How does a binder grip a patch where greasy side chains, charges of both signs and exposed backbone lie side by side? Each calls for a different partner, and a polar group that gives up water needs a hydrogen bond in return. That is the problem posed by this site on the conjugal transfer protein TraK from Caballeronia, and our binder is a nanobody. Every structure and binding change here comes from a computational model, not from observation.

Target: MEKMSLSQRIAAQVLAESTGPSGAVNRATFLGIQSEVQRAIEEGWSILAIHRALQDSGVISFGYQAFRRYVKALIIDKNLAGIRTNQR

Starting nanobody: DVQLVESGGGLVHPGGSLRLSCAASGRSISTYGMGWFRQAPGKDREFVAAINGNGSITYYADSVQGRFTISRDNDKNSVYLQMNSLKPEDTAVYYCAAALSVNDARYEEGIEYWGRGTQVTVSS

Predicted starting complex, target first:
Amino acid sequence: MEKMSLSQRIAAQVLAESTGPSGAVNRATFLGIQSEVQRAIEEGWSILAIHRALQDSGVISFGYQAFRRYVKALIIDKNLAGIRTNQR
Amino acid sequence: DVQLVESGGGLVHPGGSLRLSCAASGRSISTYGMGWFRQAPGKDREFVAAINGNGSITYYADSVQGRFTISRDNDKNSVYLQMNSLKPEDTAVYYCAAALSVNDARYEEGIEYWGRGTQVTVSS
Repeated sequence: MEKMSLSQRIAAQVLAESTGPSGAVNRATFLGIQSEVQRAIEEGWSILAIHRALQDSGVISFGYQAFRRYVKALIIDKNLAGIRTNQR
Repeated sequence: DVQLVESGGGLVHPGGSLRLSCAASGRSISTYGMGWFRQAPGKDREFVAAINGNGSITYYADSVQGRFTISRDNDKNSVYLQMNSLKPEDTAVYYCAAALSVNDARYEEGIEYWGRGTQVTVSS
């Protein structure tokens, strides 16, 4: 970075405004904690346990199935090659 | 999406060894928790072994602990199960499985993708 990706910059804007569609707010919330979630997964926690901890602490408000979809789309299936990609 | 194809099954005598391979296609599995399950005739599918993305965490069913070793090679998009000291009780169809975390890979309900299975038969 330089380098927040464009997606991360958009997420920061959405969270600062707190006015976007609820799906956009939820995605922005997840992007803000993505690295912490990734670390928890690598430490061996279940997706359910991670979701419960984040929901109980008030960090996220969305349900488990939405959380699983964000984890799969943004952490597990995301191509993190060192040069790529959201800048496309 | 991810497709998983197992190979390396076969017939082996008790005390023998086999190495199962699971080749993934469609996308990289380097971030998935991966595992192996098995199903003997007339029984429920049961957990065998699991490994996290970088290989630092593994789990084994008690019945295979010390005899089986799970490993992965992310450069080859593949997972392996080395099975030593095989017993007739190890006879089953072995399935490769992918989950969002290694903990979820221990449970059938936590699996995102299943392979088609490969037969292992341990018999005199």

Numbering runs sequentially along each chain, not by an antibody scheme. Each trial mutates the parent, the best nanobody so far, whose binding loops are CDR1, CDR2 and CDR3.

Assuming the Gly110→Asn variant were built, would it beat the parent at binding TraK?

Prediction: most likely, yes. This CDR3 position only grazes the target's Arg68 before and after, but the binder's Leu100 gains contact with target Val71. Asparagine is less flexible than glycine and may steady the loop. This variant becomes the parent.

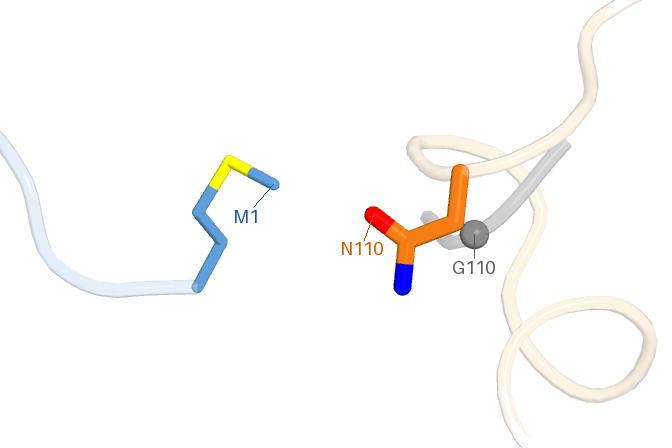
Gly110→Asn with target Met1, showing the old side chain in gray, the new in orange and target residues in blue. Throughout, dashed lines are the polar contacts of just the one model drawn; the text counts only contacts that most of the models share.

Does Glu112→Pro bring about stronger binding than the parent's?

Prediction: no, binding weakens sharply. Glu112, in CDR3, forms a salt bridge with the target's Arg68. Proline removes the charge and constrains the backbone; either could explain why the variant cannot be placed reliably. The parent stays.

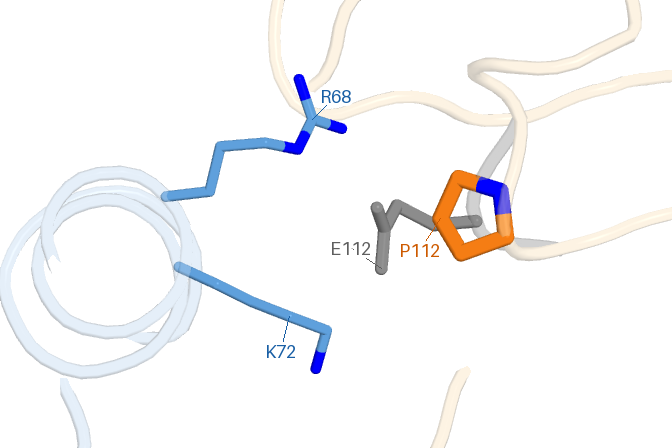
Glu112→Pro laid onto the parent's pose, with target Arg68 and Lys72.

True or false: the variant with Ser101→Ala, Asn110→Gln and Glu112→Leu binds less tightly than the parent.

Prediction: true, so it is dropped. Within CDR3, Ala101 keeps serine's contact with target Ile47, and Gln110 gains hydrogen bonds to target Tyr64 and Arg68. Leu112 rests against target Lys72 but gives up the salt bridge. That loss may outweigh the gains, though three simultaneous mutations leave the cause open.

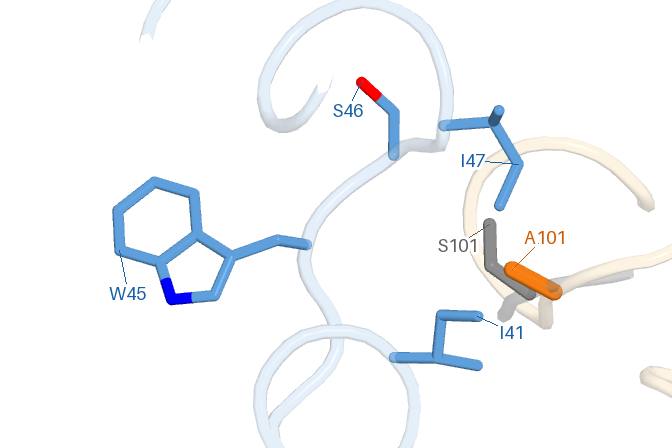
Ser101→Ala with target Ile41, Trp45, Ser46 and Ile47.

Hypothetically, would Gly53→Ala, Asn54→Ser and Asn103→Arg together make binding worse or better?

Prediction: better, giving a new parent. In CDR2, positions 53 and 54 previously have no steady contact. Now Ala53 brushes the target's Glu42, while Ser54 and the binder's Asn52 gain hydrogen bonds to it; small polar donors suit a carboxylate. In CDR3, Arg103 spreads along target Gly44, Trp45 and Ser46, where asparagine meets only Ser46. Some contacts go, including a salt bridge from binder Asp104 to target Arg68. This trial alone cannot apportion the credit.

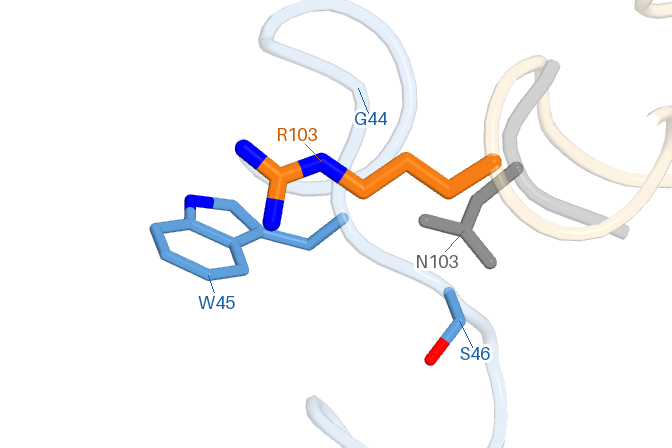
Asn103→Arg with target Gly44, Trp45 and Ser46.

Briefly: Ala53→Trp and binding?

Prediction: it impairs binding severely. Tryptophan presses against the target's Glu42 and hydrogen-bonds to its backbone, far more contact than alanine makes. Yet the binder's Asn52 and Ser54 both lose their bonds to that side chain, suggesting that the ring disrupts a more valuable arrangement. We keep alanine.

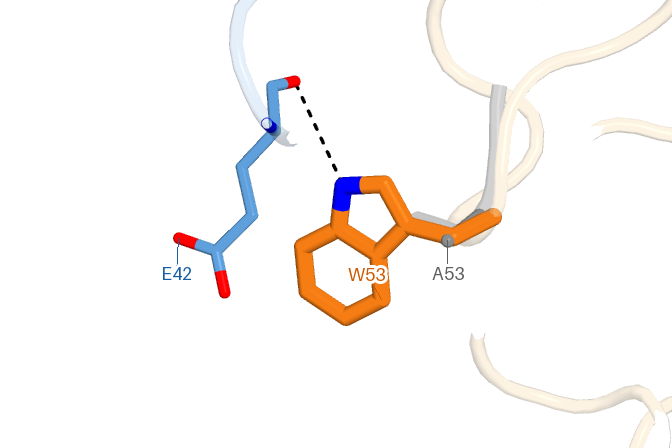
Ala53→Trp with target Glu42.

How does the variant with Thr31→Ser, Ser54→Lys and Ile57→Asn bind compared with the parent?

Prediction: far more weakly, so it is discarded. In the parent, CDR1's Thr31 touches target Ile76 and hydrogen-bonds to its backbone, Ser54 bonds to target Glu42, and CDR2's Ile57 leans on target Glu43. Lysine might seem a natural partner for glutamate, but no dependable pose emerges, and we cannot single out a culprit.

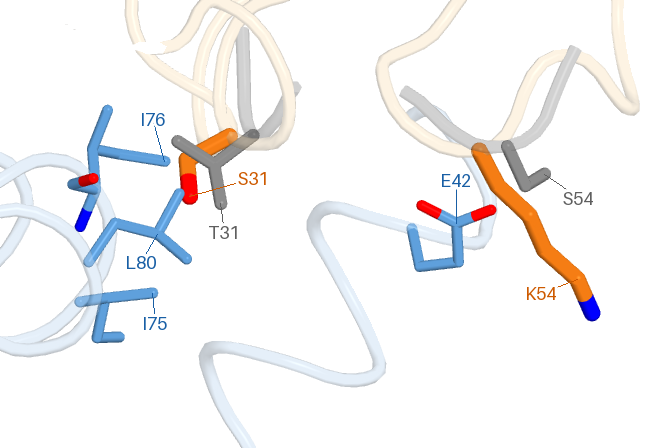
Thr31→Ser and Ser54→Lys laid onto the parent's pose, with target Glu42, Ile75, Ile76 and Leu80.

If the Ala53→Leu variant were built, would it outdo the parent?

Prediction: probably not; it would fall far short. Like tryptophan, leucine makes fuller contact with target Glu42 while costing the hydrogen bonds from binder Asn52 and Ser54. Two different bulky residues with the same effect suggest that position 53 needs to stay small, and alanine remains.

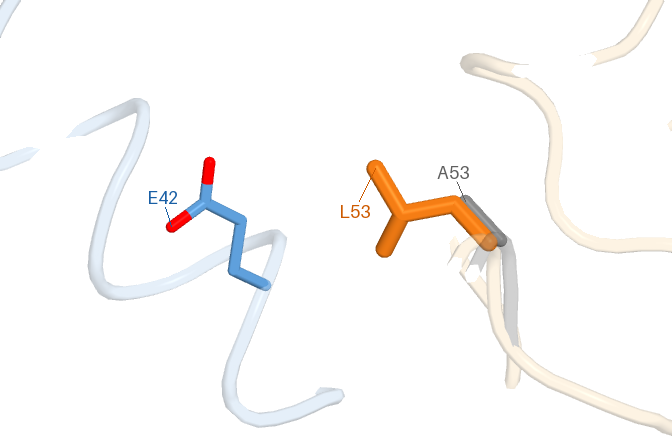
Ala53→Leu with target Glu42.

Does Asp104→Gly strengthen binding?

Prediction: no, binding weakens greatly. Asp104, in CDR3, sits against the target's Ser46 and hydrogen-bonds to the backbone of Ile47. A carboxylate is well suited to an exposed backbone NH. Glycine offers no such group and may loosen the loop, and the variant's placement becomes uncertain. Aspartate stays.

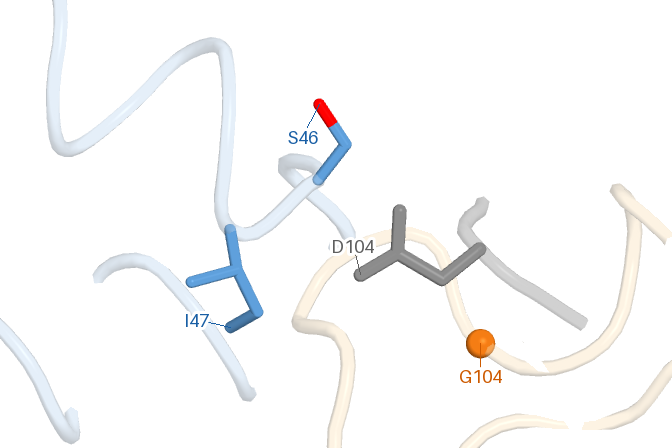
Asp104→Gly laid onto the parent's pose, with target Ser46 and Ile47.

True or false: combining Tyr32→Trp, Ser54→Gly and Asp104→Asn gives looser binding than the parent's.

Prediction: true, by a wide margin, and the parent stands. CDR1's Tyr32 lies against target Ile76 and hydrogen-bonds to target Asp77. Tryptophan changes that geometry, glycine removes the hydroxyl facing target Glu42, and asparagine neutralizes position 104. Without a trustworthy pose, any of these could be responsible.

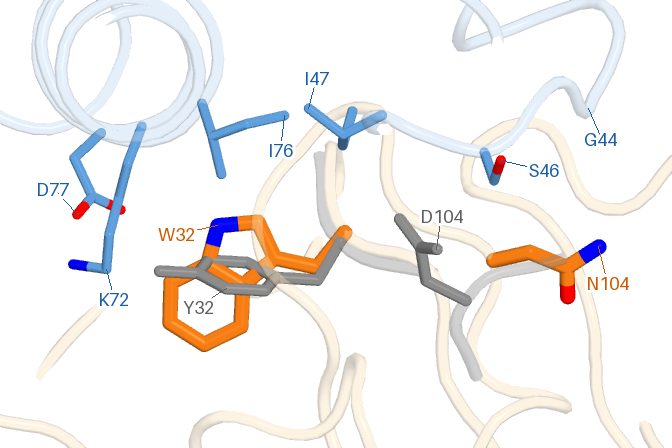
Tyr32→Trp and Asp104→Asn laid onto the parent's pose, with target Ser46, Ile47, Ile76 and Asp77 among the residues drawn.

Would Ser28→Thr, Leu100→Glu and Glu112→Pro together leave binding worse or better?

Prediction: much worse, and all are rejected. Ser28, in CDR1, only skims target Leu80, whereas CDR3's Leu100 nestles among target Ile47, Lys72 and Ile76. A charge between isoleucines is probably costly, but proline at 112 is damaging even alone, so the unresolved pose says little about the other two mutations.

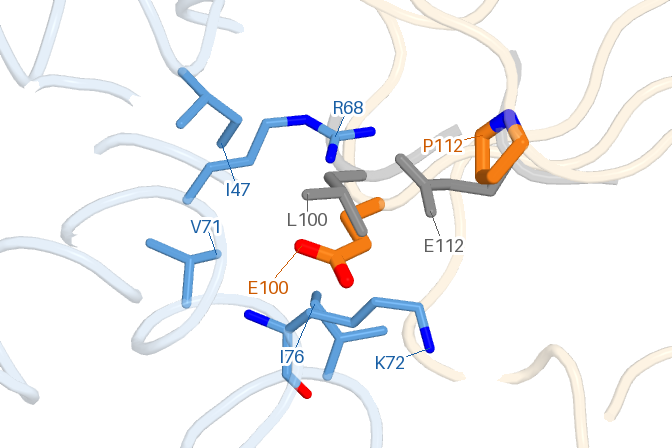
Leu100→Glu and Glu112→Pro laid onto the parent's pose, with target Ile47, Arg68, Val71, Lys72 and Ile76.

In brief, what does Asn110→Trp do to binding?

Prediction: it impairs binding heavily. Asparagine has only a glancing contact with target Arg68, so lost contacts hardly explain why no convincing complex forms. Perhaps the large ring does not fit the loop's bound shape. Asparagine is retained.

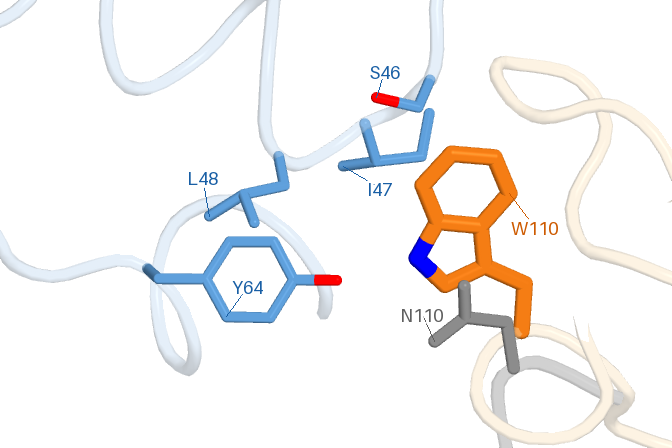
Asn110→Trp laid onto the parent's pose, with target Ser46, Ile47, Leu48 and Tyr64.

Describe how the variant with Tyr32→Phe, Ser54→Ala and Asp104→Thr binds relative to the parent.

Prediction: it binds much more weakly and is set aside. The mutations strip the hydroxyls that reach target Asp77 and Glu42, and replace the carboxylate at the backbone of target Ile47. The pose is uncertain, plausibly because hydrogen bonds in all three loops are disturbed at once.

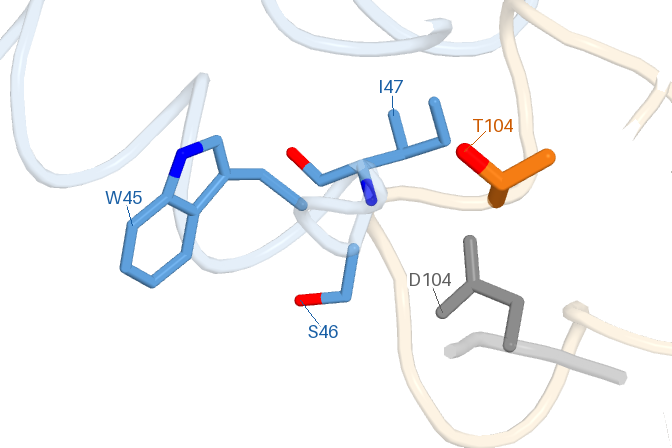
Asp104→Thr laid onto the parent's pose, with target Trp45, Ser46 and Ile47.

Assuming we built Val102→Phe, would it bind more tightly than the parent?

Prediction: probably not; it would trail badly. Val102, in CDR3, rests on the target's Gly44. Glycine has no side chain, so the approach is close and may leave no room for a ring, although the variant gives no reliable pose to check. Valine stays.

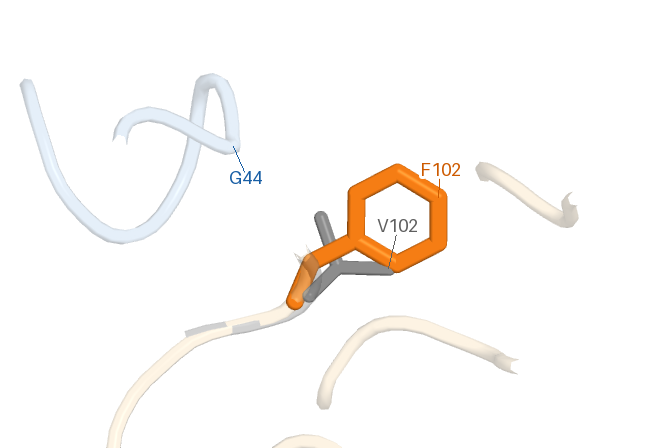
Val102→Phe with target Gly44.

Does Arg103→Asn bring about stronger binding?

Prediction: no; binding roughly matches the parent's, so arginine stays. This reversal gives up contact with target Gly44 and Trp45, but binder Asp104 regains its salt bridge to target Arg68, and binder Leu100 again reaches target Val71. The exchanges appear to balance, which suggests that the earlier three-mutation gain comes mainly from Ala53, Ser54 or both.

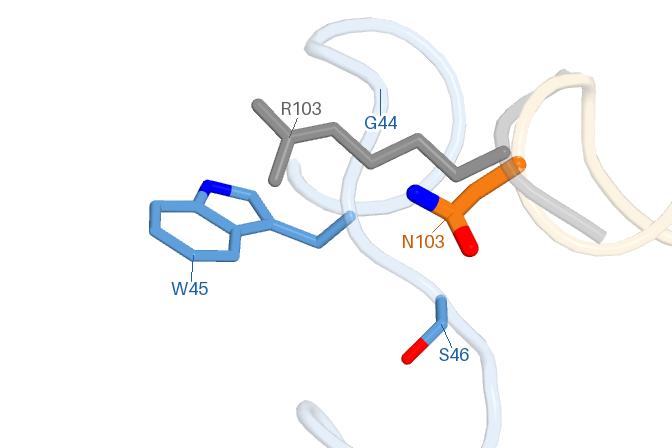
Arg103→Asn with target Gly44, Trp45 and Ser46.

True or false: the Glu112→Arg variant binds less tightly than the parent.

Prediction: true, and markedly so. Glutamate pairs with the target's Arg68 and lies against Lys72. Arginine would bring a positive charge to these two, and repulsion could explain the lack of a settled pose. With the proline and leucine results, this argues for the acid we keep.

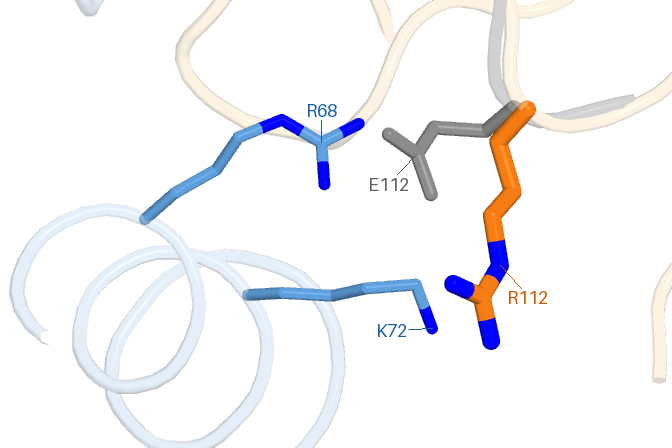
Glu112→Arg laid onto the parent's pose, with target Arg68 and Lys72.

Hypothetically, would Thr31→Asn make this a worse binder or a better one?

Prediction: better, and it becomes the parent. Both residues touch target Ile76 and hydrogen-bond to its backbone, so the contacts do not explain the gain. The amide may simply make that bond with better geometry.

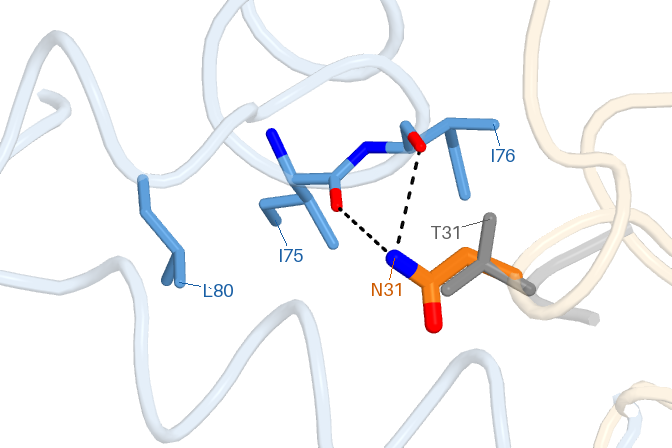
Thr31→Asn with target Ile75, Ile76 and Leu80.

Briefly: Asn31→Leu and binding?

Prediction: it impairs binding greatly. Leucine is about the size of asparagine and still touches target Ile76, but the hydrogen bond to the backbone disappears. Even beside a greasy residue, the polar group seems to be what matters. Asparagine is carried forward.

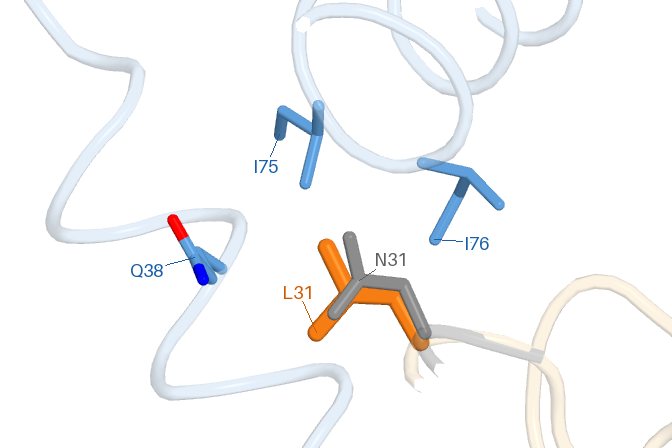
Asn31→Leu with target Gln38, Ile75 and Ile76.

How does the Leu100→Trp variant bind compared with the parent?

Prediction: far more weakly, so leucine stays. Tryptophan keeps leucine's contacts with target Ile47, Arg68, Lys72 and Ile76 and adds Val71, while binder Glu112 gains a salt bridge to target Lys72. However, binder Arg27 loses close packing with target Asp77, and binder Arg103 loses contact with target Ser46. The ring may push the interface out of its best fit, though these mixed changes do not clearly account for so large a drop.

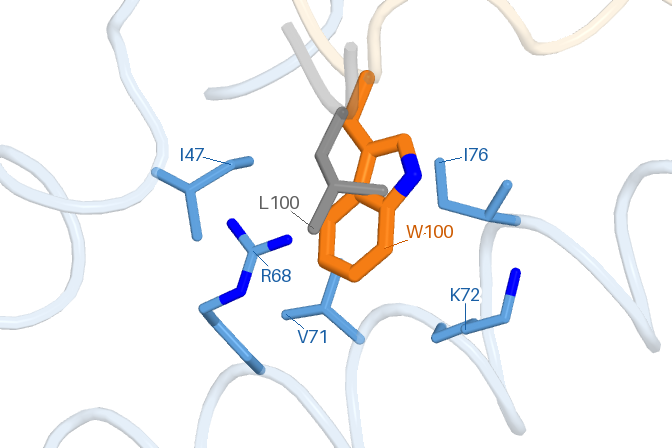
Leu100→Trp with target Ile47, Arg68, Val71, Lys72 and Ile76.

If a variant with Ser54→Thr, Leu100→Gly and Asp104→Leu were built, would it beat the parent?

Prediction: probably not; it would fall far behind and is not adopted. Threonine keeps a hydroxyl for target Glu42, but glycine removes the side chain between target Ile47 and Ile76, and leucine cannot replace aspartate's hydrogen bond. No credible pose results, and the effects cannot be separated.

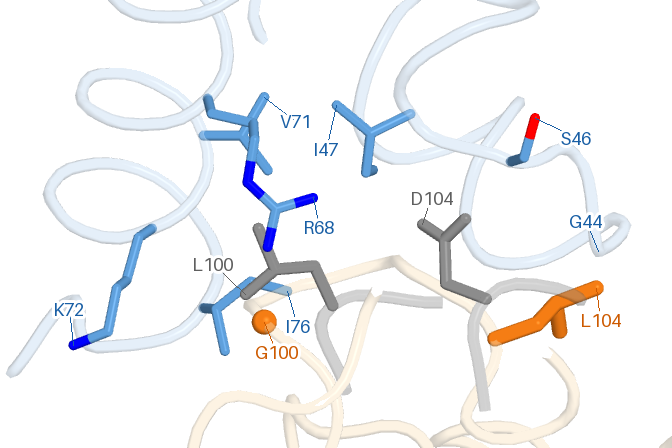
Leu100→Gly and Asp104→Leu laid onto the parent's pose, with target Ser46, Ile47, Lys72 and Ile76 among the residues drawn.

The best design carries Thr31→Asn, Gly53→Ala, Asn54→Ser, Asn103→Arg and Gly110→Asn. It is predicted to bind far better than the starting nanobody, with a confidently modelled interface.

Final nanobody: DVQLVESGGGLVHPGGSLRLSCAASGRSISNYGMGWFRQAPGKDREFVAAINASGSITYYADSVQGRFTISRDNDKNSVYLQMNSLKPEDTAVYYCAAALSVRDARYEENIEYWGRGTQVTVSS

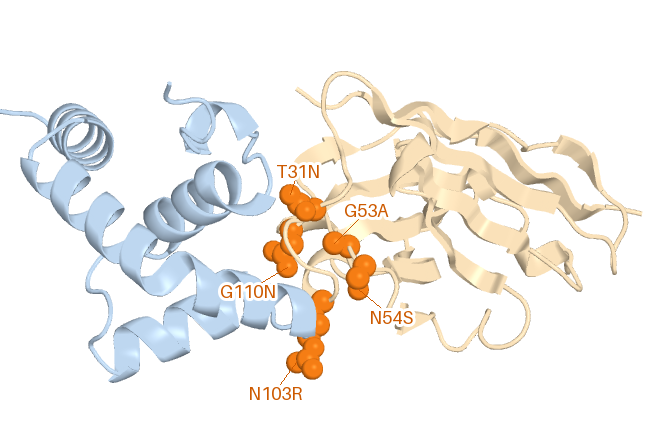
The final complex, with TraK in pale blue, the nanobody in pale orange and side chains that differ from the start as orange spheres.

So what does TraK want from a binder? The predictions favor a medium-sized hydrophobic residue, Leu100, between target Ile47 and Ile76, surrounded by well-matched polar groups. Glu112 answers target Arg68, Asp104 meets the backbone of target Ile47, and Asn31 meets that of target Ile76. Asn52 and Ser54 engage target Glu42, with a small residue at 53 between them. Asparagine is favored at 110, and 103 accepts arginine or asparagine. The binder's Arg27 and Tyr32 also hold target Asp77, and its Tyr113 bonds to target Lys72, though none is tested alone.

The same predictions argue against added bulk at binder positions 53, 100, 102 and 110, against proline or a positive charge at 112, and against losing the hydrogen-bonding side chains at 31 and 104. At this site, they favor preserving well-placed polar bonds over simply touching more of the target.